# Substitutions in a minibinder for L-2-amino-thiazoline-4-carboxylic acid hydrolase

The target was a bacterial L-2-amino-thiazoline-4-carboxylic acid hydrolase.

Target sequence: MTYKKFYQGKLPPHLLEQIDAEHKAKMSLLVQKTEHGNWTKEQRKRQKSSILPNIALYQTFLENGIPPEKAKALVRAYSFYKAEKFHGILETLFYLPGFFRLFRFFMRMGMKGREIWISKLRTDNTAEYSMDVLKCLWADTCAAFGCPEICEIFCLCDFIVFGNIKQMRFKRSQTLGMGGGKCDFCFRSKKSKHP

Starting binder sequence: MLSPEDEEIIEELFEYLEEYRRIAAGDPELLARLAENDENADTGLEVMLARIAAKLARRYEDAPDEEFDAFAEEFFRRRRRR

Modelled complex:
Amino acid sequence: MTYKKFYQGKLPPHLLEQIDAEHKAKMSLLVQKTEHGNWTKEQRKRQKSSILPNIALYQTFLENGIPPEKAKALVRAYSFYKAEKFHGILETLFYLPGFFRLFRFFMRMGMKGREIWISKLRTDNTAEYSMDVLKCLWADTCAAFGCPEICEIFCLCDFIVFGNIKQMRFKRSQTLGMGGGKCDFCFRSKKSKHP
Amino acid sequence: MLSPEDEEIIEELFEYLEEYRRIAAGDPELLARLAENDENADTGLEVMLARIAAKLARRYEDAPDEEFDAFAEEFFRRRRRR
């Protein structure tokens, strides 16, 4: 569901049409700004596809006179909606036999490289997968575009995605986007019995 | 030497990564389709991953962890060479 469809009935129709048009123009400007920064080609691709649309939405809300707290809440609502859809799929996959082993494999596959994340593996075994994220493109991009305050929305999406899964416990005490020195991800299998 | 089934799963993993890279590359036609069919486009990549996950789960359901670890290391070895 696009953000335009998501906000139908939540914003006046005239305002939503104006925001949609201005978002498209804002996206063009933000993409151009990444071309003049110190971003790699891979970083710019991820920014364009996954980060800048939310920054553009936030900035467009602000430019239409929406107060910062309400603008942030609107972006959060859409982001959480999308996170709930992903959570549903992940929760279903955990009913597959031995899925925690596969989850660890997919996490390693997704965290490979140093352009989007810089991470350090702590633990990877049958009971636990844990890592520290030391640099995150979402945090860096939000800061570079003058809106570090919205990065926490993406960090909070992780609790929606990974939380409330019968077969797995997710813990994280800090994030870069919320002012921490790292993102300390910890995933523990609940199939491990505790005496 | 991996089994024919393992070889098929590895190729599906690389197909998933390539589709992900096309999306990340910002293909305008693909992004326009994703924006208009957000549910279907997201479900498409997620369905690919779910199908691969199901194949792996069945293939390794009763296998020792070391056997799956060998599969995983071979996949990452090939990925590094691509």

All structures here were computed, and the effects on binding are estimates that no experiment has tested.

## Around the target's Phe105 and Met109

For the first candidate, p.Arg79Leu, the predicted takeaway was that binding deteriorated. On binder helix 4, Arg79 had hydrogen-bonded to the backbone of target Met109 and rested against target Lys112, despite their like charges. The variant could not be placed reliably. A leucine side chain cannot donate a hydrogen bond, which may have cost more than removing the repulsion gained.

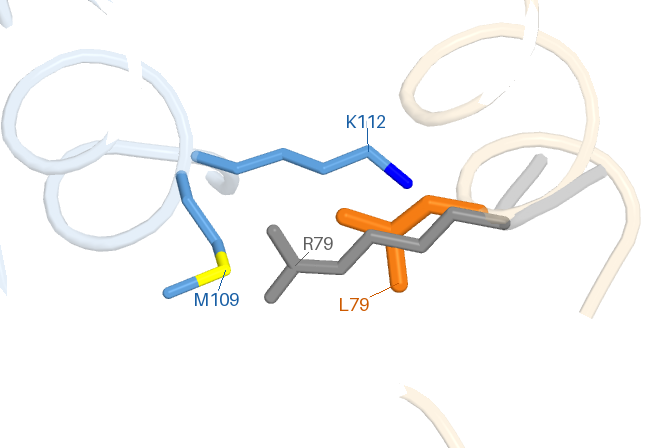
p.Arg79Leu, overlaid on the earlier pose near target Met109 and Lys112, with the old side chain gray, the new one orange and target residues blue. Each close-up shows one of several predicted models, with close polar atoms joined by dashes; the description keeps to bonds found in a majority of the models.

The substitution p.Tyr16Trp was expected to weaken binding. Tyr16, on binder helix 1, had leaned against target Met109, but with tryptophan the binding mode became uncertain. Aromatic rings generally pair well with methionine, so the larger ring may simply have been a poor fit.

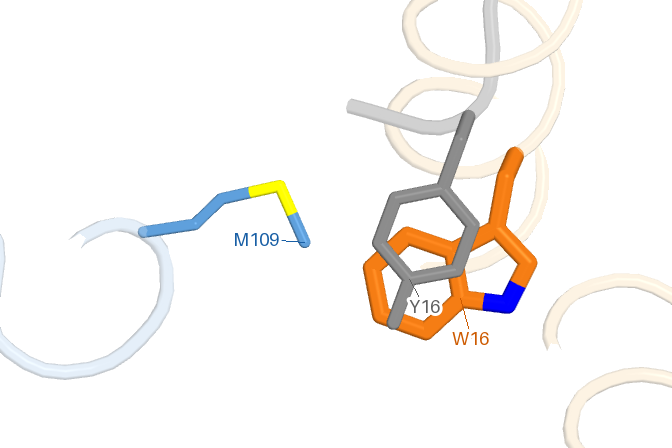
p.Tyr16Trp beside target Met109.

In silico, the affinity of the p.Phe71Gly variant declined relative to the incumbent, still the starting design. Phe71 of binder helix 4 had only grazed target Phe105, yet the variant had no dependable pose. Glycine removes the side chain and favors helices poorly, so the damage may have been to the binder's own structure.

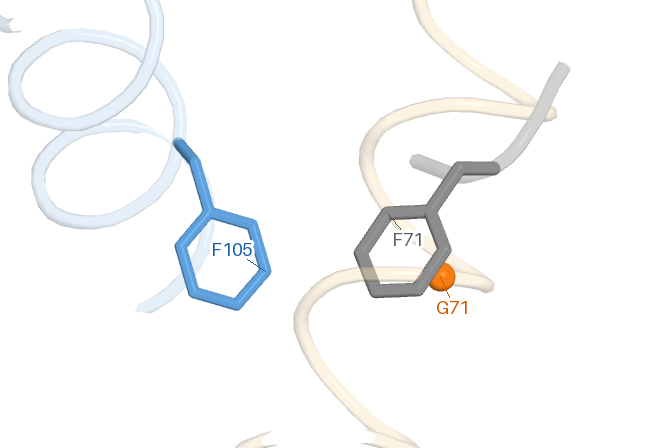
p.Phe71Gly beside target Phe105.

The p.Leu56Phe variant probably bound worse, according to the prediction. Leu56, on binder helix 3, had nestled against target Leu102, and phenylalanine left the complex without a trustworthy arrangement. Both side chains are hydrophobic, which suggests that shape mattered here.

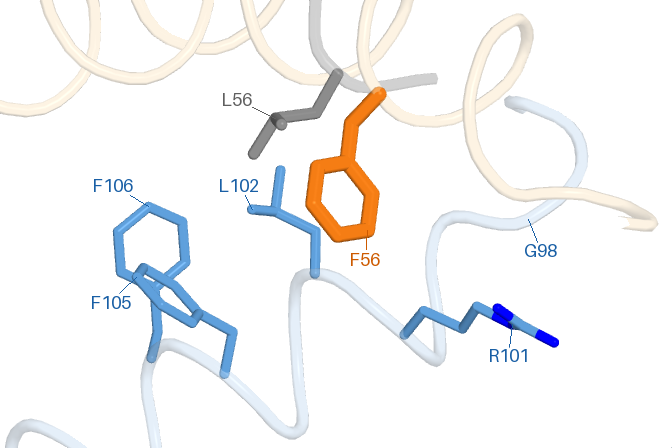
p.Leu56Phe among target Arg101, Leu102, Phe105 and Phe106.

## Helix 1 and the target's Lys45 and Arg46

The p.Tyr20Glu variant was built from the incumbent and modeled as the stronger binder. Binder Tyr20 had hydrogen-bonded to target Arg46, whereas the glutamate held no lasting contact. Elsewhere, binder Ala24 met target Lys45 and binder Ala57 met target Leu96, while binder Asp38 let go of target Met1. A negative charge near the target's basic Lys45 and Arg46 may have helped even without a fixed partner. This candidate became the incumbent.

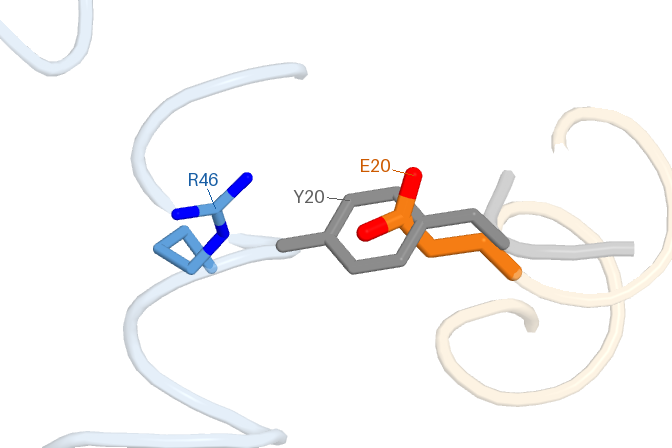
p.Tyr20Glu near target Arg46.

## Helices 3 and 4 against the hydrophobic surface

For p.Ala57Met with p.Arg79Lys, the computed takeaway was that binding deteriorated sharply. On binder helix 3, Met57 kept alanine's contact with target Leu96 and also reached target Leu102. Binder Lys79, however, lacked arginine's bond to the target Met109 backbone and only brushed target Lys112. The binder shifted, gaining some contacts but leaving target Ile89 and Pro97. Either substitution could have been responsible.

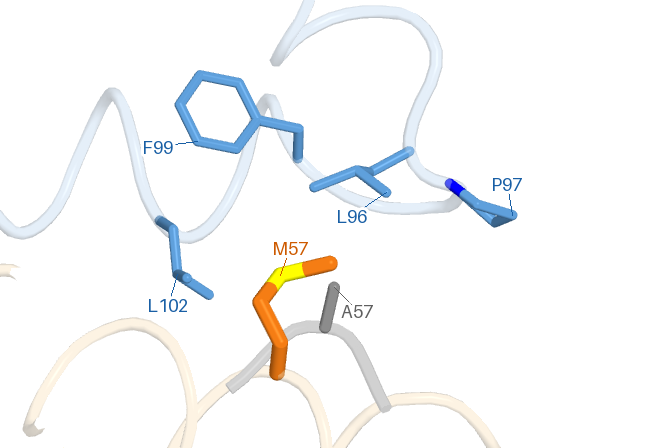
p.Ala57Met among target Leu96, Pro97, Phe99 and Leu102.

By itself, p.Ala57Val was expected to weaken binding greatly. Where binder Ala57 had fitted against target Leu96, valine gave no credible complex. Valine branches close to the backbone and suits helices less well than alanine, so crowding or helix strain was a plausible cause.

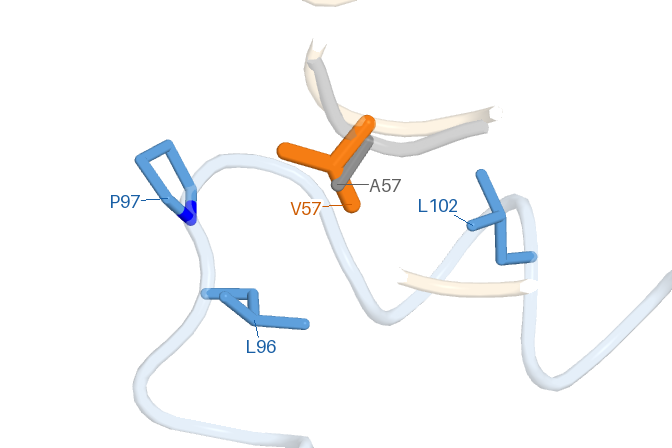
p.Ala57Val near target Leu96, Pro97 and Leu102.

In silico, combining p.Ala57Ile and p.Phe76Ala sent affinity far below the incumbent's, and no pose could be trusted. The first put another branched residue opposite target Leu96. The second removed a ring on binder helix 4 that had covered target Phe105, Arg108 and Met109. Their effects could not be separated, though every enlargement of binder Ala57 had accompanied a large predicted loss.

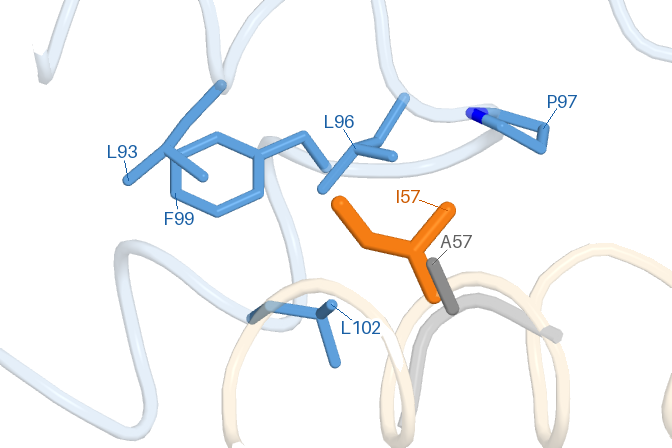
p.Ala57Ile, overlaid on the earlier pose among target Leu93, Leu96, Phe99 and Leu102.

The variant carrying p.Glu46Asp and p.Phe76Tyr probably bound worse, by the model's estimate. On binder helix 3, Glu46 had lain against target Phe86 and Ile89, but the shorter aspartate reached only Ile89. Binder Tyr76 kept phenylalanine's contacts and added hydrogen bonds to the backbone of target Phe105 and Met109. Those bonds may not have repaid the lost packing or the cost of taking a hydroxyl out of water.

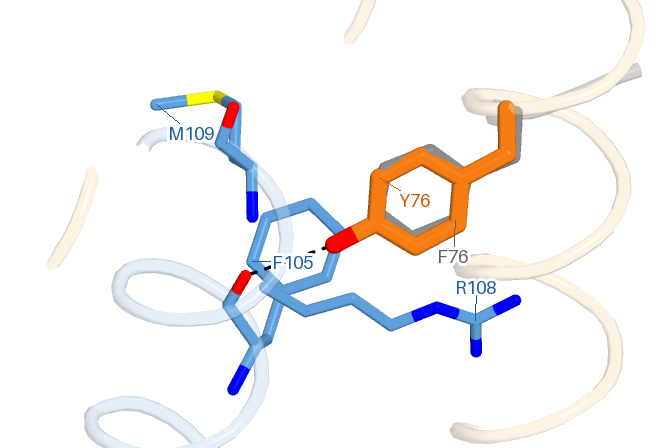
p.Phe76Tyr against target Phe105, Arg108 and Met109.

## Helix 2 and the residues in and beside the loops

Built from the incumbent, the p.Glu36Gln variant was predicted to be neither stronger nor weaker. Glu36, on binder helix 2, had skimmed target Thr2, and glutamine found no regular partner. Binder Ala53 gained contact with target Leu93, while binder Ala63 lost a backbone hydrogen bond to target Arg101. The charge at this peripheral site seemed to matter little, and the incumbent stayed.

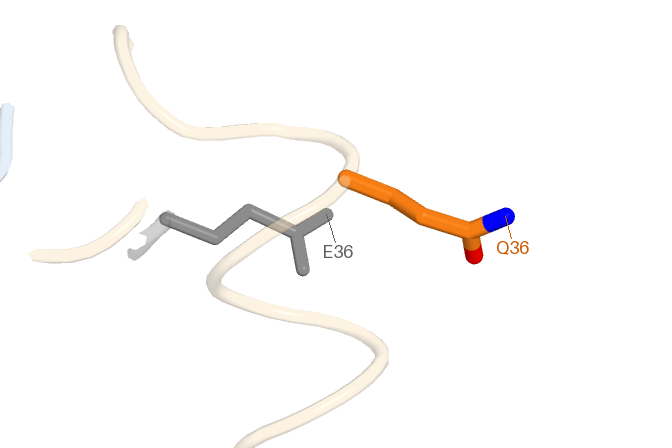
p.Glu36Gln, with the old binder overlaid on the new pose and no target residue near enough to draw.

For p.Tyr16Ile with p.Glu61Tyr, the modeled takeaway was a steep deterioration in binding. Binder Tyr16 had touched target Met109, and Glu61, in the binder loop after helix 3, had rested on target Pro97. The variant lacked a reliable pose. Losing a ring at one site or adding one at the other could have disturbed the fit.

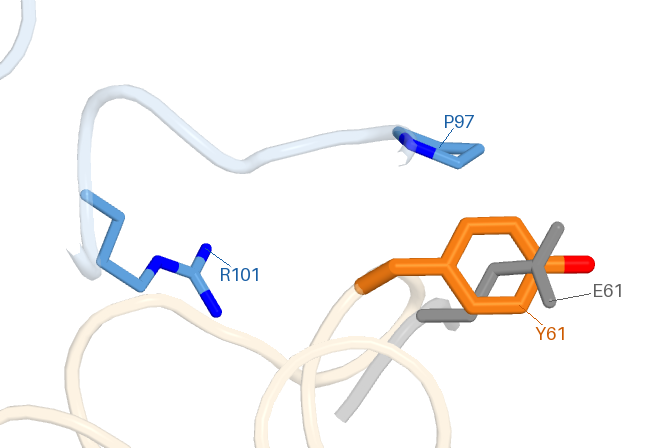
p.Glu61Tyr near target Pro97 and Arg101.

The next candidate, p.Asp65His, was expected to weaken binding severely. Asp65, on binder helix 4, had formed a salt bridge with target Arg101, and with histidine the binder's position was unresolved. Histidine cannot offer arginine a negative charge, so this pairing was likely an important anchor.

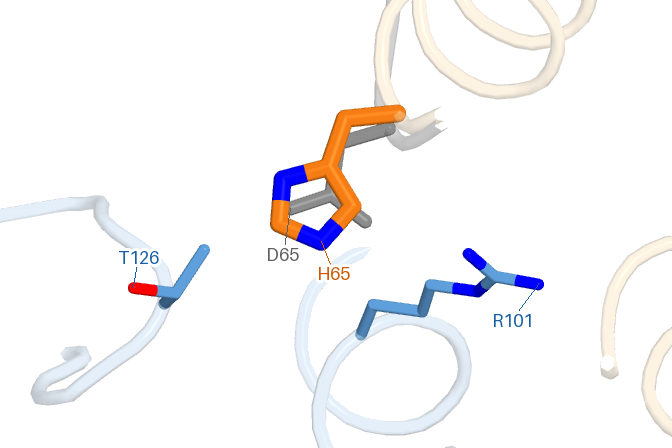
p.Asp65His, overlaid on the earlier pose near target Arg101 and Thr126.

In silico, the p.Asn40Asp variant's affinity improved over the incumbent. In the binder loop before helix 3, Asn40 had made no persistent contact, while aspartate lightly touched target Met1, Tyr78 and Lys82. Nearby, binder Asp38 gained a hydrogen bond to target Thr2, and binder Asp42 a salt bridge with target Lys82. Binder Ala53 met target Leu93, although binder Glu46 left target Ile89. The added charge may have drawn the loop toward the lysine, helping its neighbors engage. The new incumbent carried p.Tyr20Glu and p.Asn40Asp.

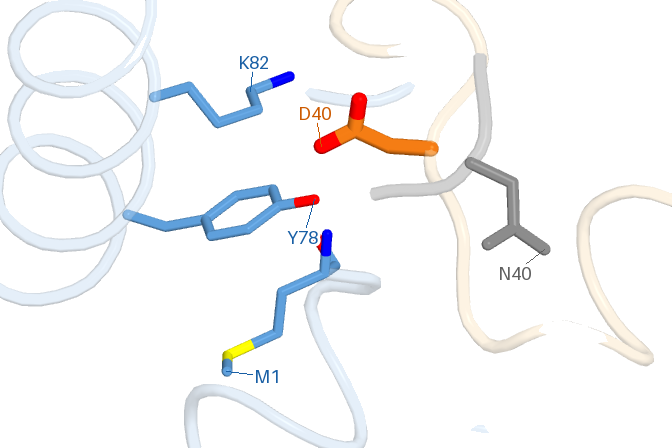
p.Asn40Asp near target Met1, Tyr78 and Lys82, with the old binder overlaid on the new pose.

## The target surface from Phe86 to Lys112

The p.Phe68His variant probably bound far worse, judging by the computation. Phe68, on binder helix 4, had sat against target Arg101, Leu102 and Phe105, and histidine yielded no convincing pose. Its smaller, more polar ring was presumably a poor match for that largely hydrophobic surface.

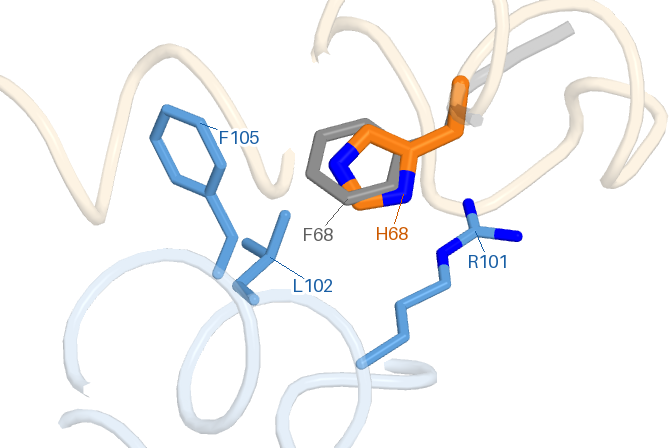
p.Phe68His, overlaid on the earlier pose against target Arg101, Leu102 and Phe105.

A variant with p.Glu19Arg and p.Glu46Phe was built from the incumbent and predicted to be the stronger binder. Position 19, on binder helix 1, made no sustained target contact as either residue. Binder Glu46 had touched only target Phe86, whereas phenylalanine covered both Phe86 and Ile89. Replacing a charge with a ring beside these nonpolar residues was a plausible source of the gain, but neither substitution was tested alone. Both passed into the new incumbent.

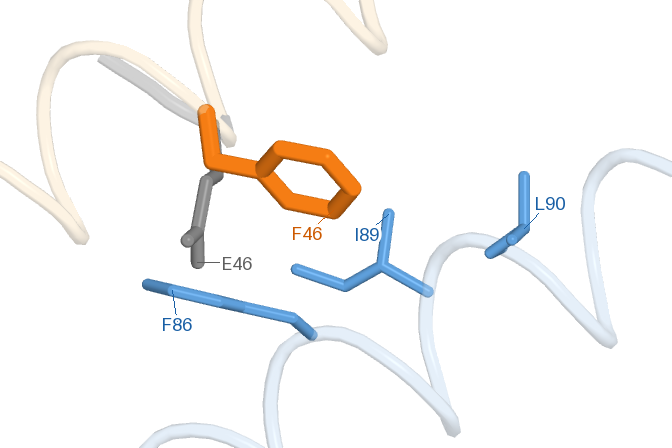
p.Glu46Phe beside target Phe86, Ile89 and Leu90.

For p.Leu56Val with p.Phe75Val, the predicted takeaway was that binding deteriorated greatly. Binder Leu56 had by now spanned target Leu102, Phe105 and Phe106, but valine reached only Leu102. On binder helix 4, Val75 kept phenylalanine's contact with target Phe105 but lost target Met109. Binder Tyr16, Asp40 and Ala53 also lost contacts. Shrinking both side chains probably left the center of the interface underfilled.

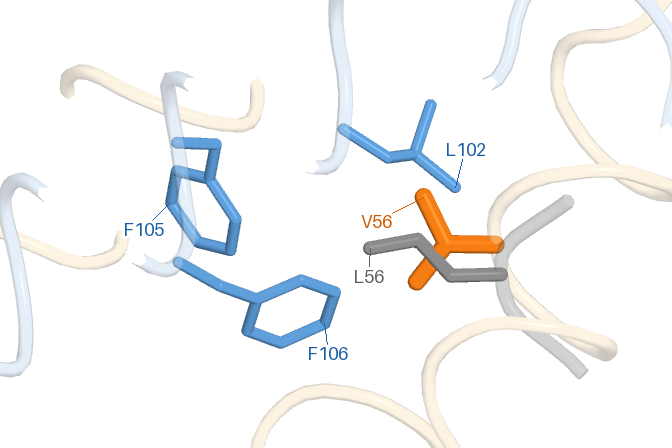
p.Leu56Val facing target Leu102, Phe105 and Phe106.

Together, p.Tyr60Phe and p.Arg79Leu were expected to weaken binding. Position 60, on binder helix 3, kept its hydrogen bond to target Arg101, which used the binder's backbone and needed no hydroxyl. Binder Leu79 still met target Lys112 but lost the bond to the target Met109 backbone. Binder Ala50 gained a contact, while binder Leu13, Asp40 and Ala53 lost some. The result agreed with the earlier p.Arg79Leu candidate, though p.Tyr60Phe may have contributed.

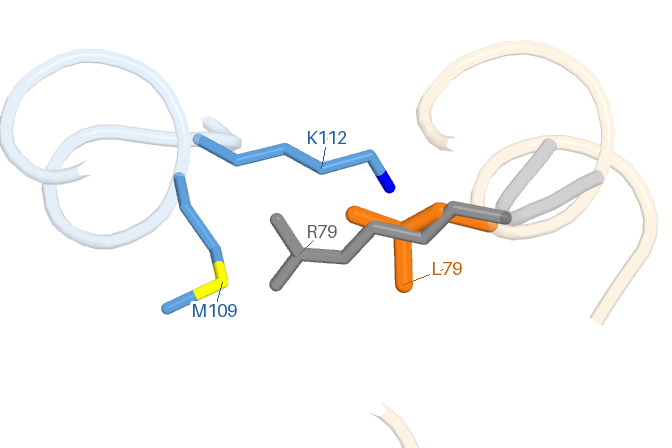
p.Arg79Leu near target Met109 and Lys112.

In silico, the p.Met48Phe variant's affinity fell below the incumbent's. Neither side chain at this site on binder helix 3 consistently touched the target, so the contacts did not explain the decline.

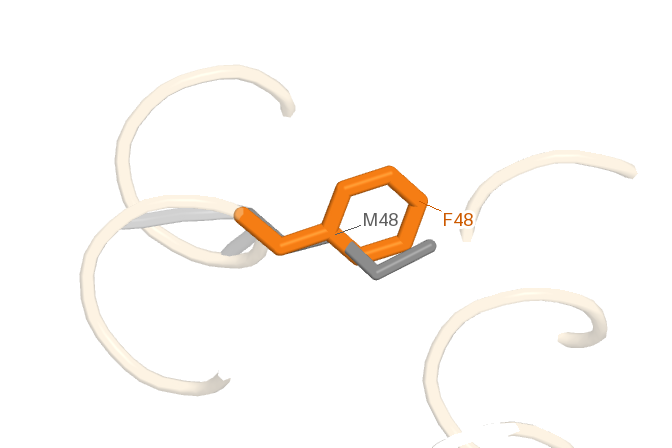
p.Met48Phe, with no target residue near enough to draw.

## The whole interface

The best design carried p.Glu19Arg, p.Tyr20Glu, p.Asn40Asp and p.Glu46Phe. It was predicted to bind far better than the starting design, and its interface was modeled with confidence. In this complex, binder Glu20 formed a salt bridge with target Arg46, and binder Asp40 hydrogen-bonded to the backbone of target Met1.

Final binder sequence: MLSPEDEEIIEELFEYLERERRIAAGDPELLARLAENDEDADTGLFVMLARIAAKLARRYEDAPDEEFDAFAEEFFRRRRRR

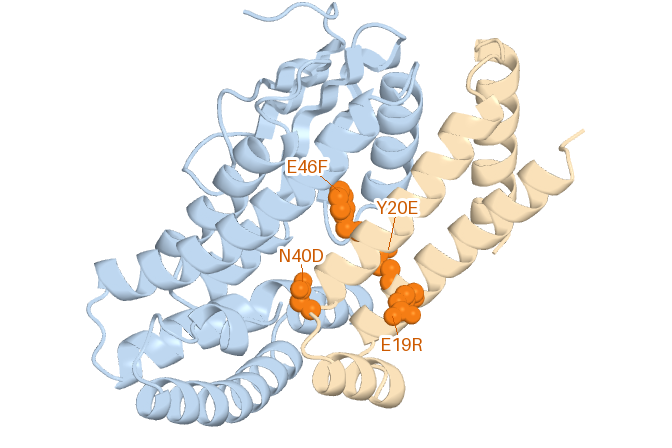
The final complex, with the target pale blue, the binder pale orange and side chains that differ from the start as orange spheres.

The predictions favored a closely fitted hydrophobic center. Binder Leu56, Phe68, Phe75 and Phe76 covered the target surface around Leu102, Phe105, Phe106 and Met109, supported by binder Leu13, Tyr16, Leu49 and Ala53. Binder position 57 did best as a small alanine against target Leu96, and the preferred design extended the nonpolar face with Phe46 over target Phe86 and Ile89.

Around that center, the models favored acidic binder residues near the target's basic ones: Asp65 at Arg101, Glu20 at Arg46, and Asp40 and Asp42 near Lys82. Binder position 79 did best as arginine, able to hydrogen-bond to the target Met109 backbone.

The predictions argued against enlarging binder positions 16 or 57, resizing Leu56, making Phe68 polar or removing the charge of Asp65. They also discouraged treating binder Met48 and Phe71 as free to change merely because they made little or no contact with the target.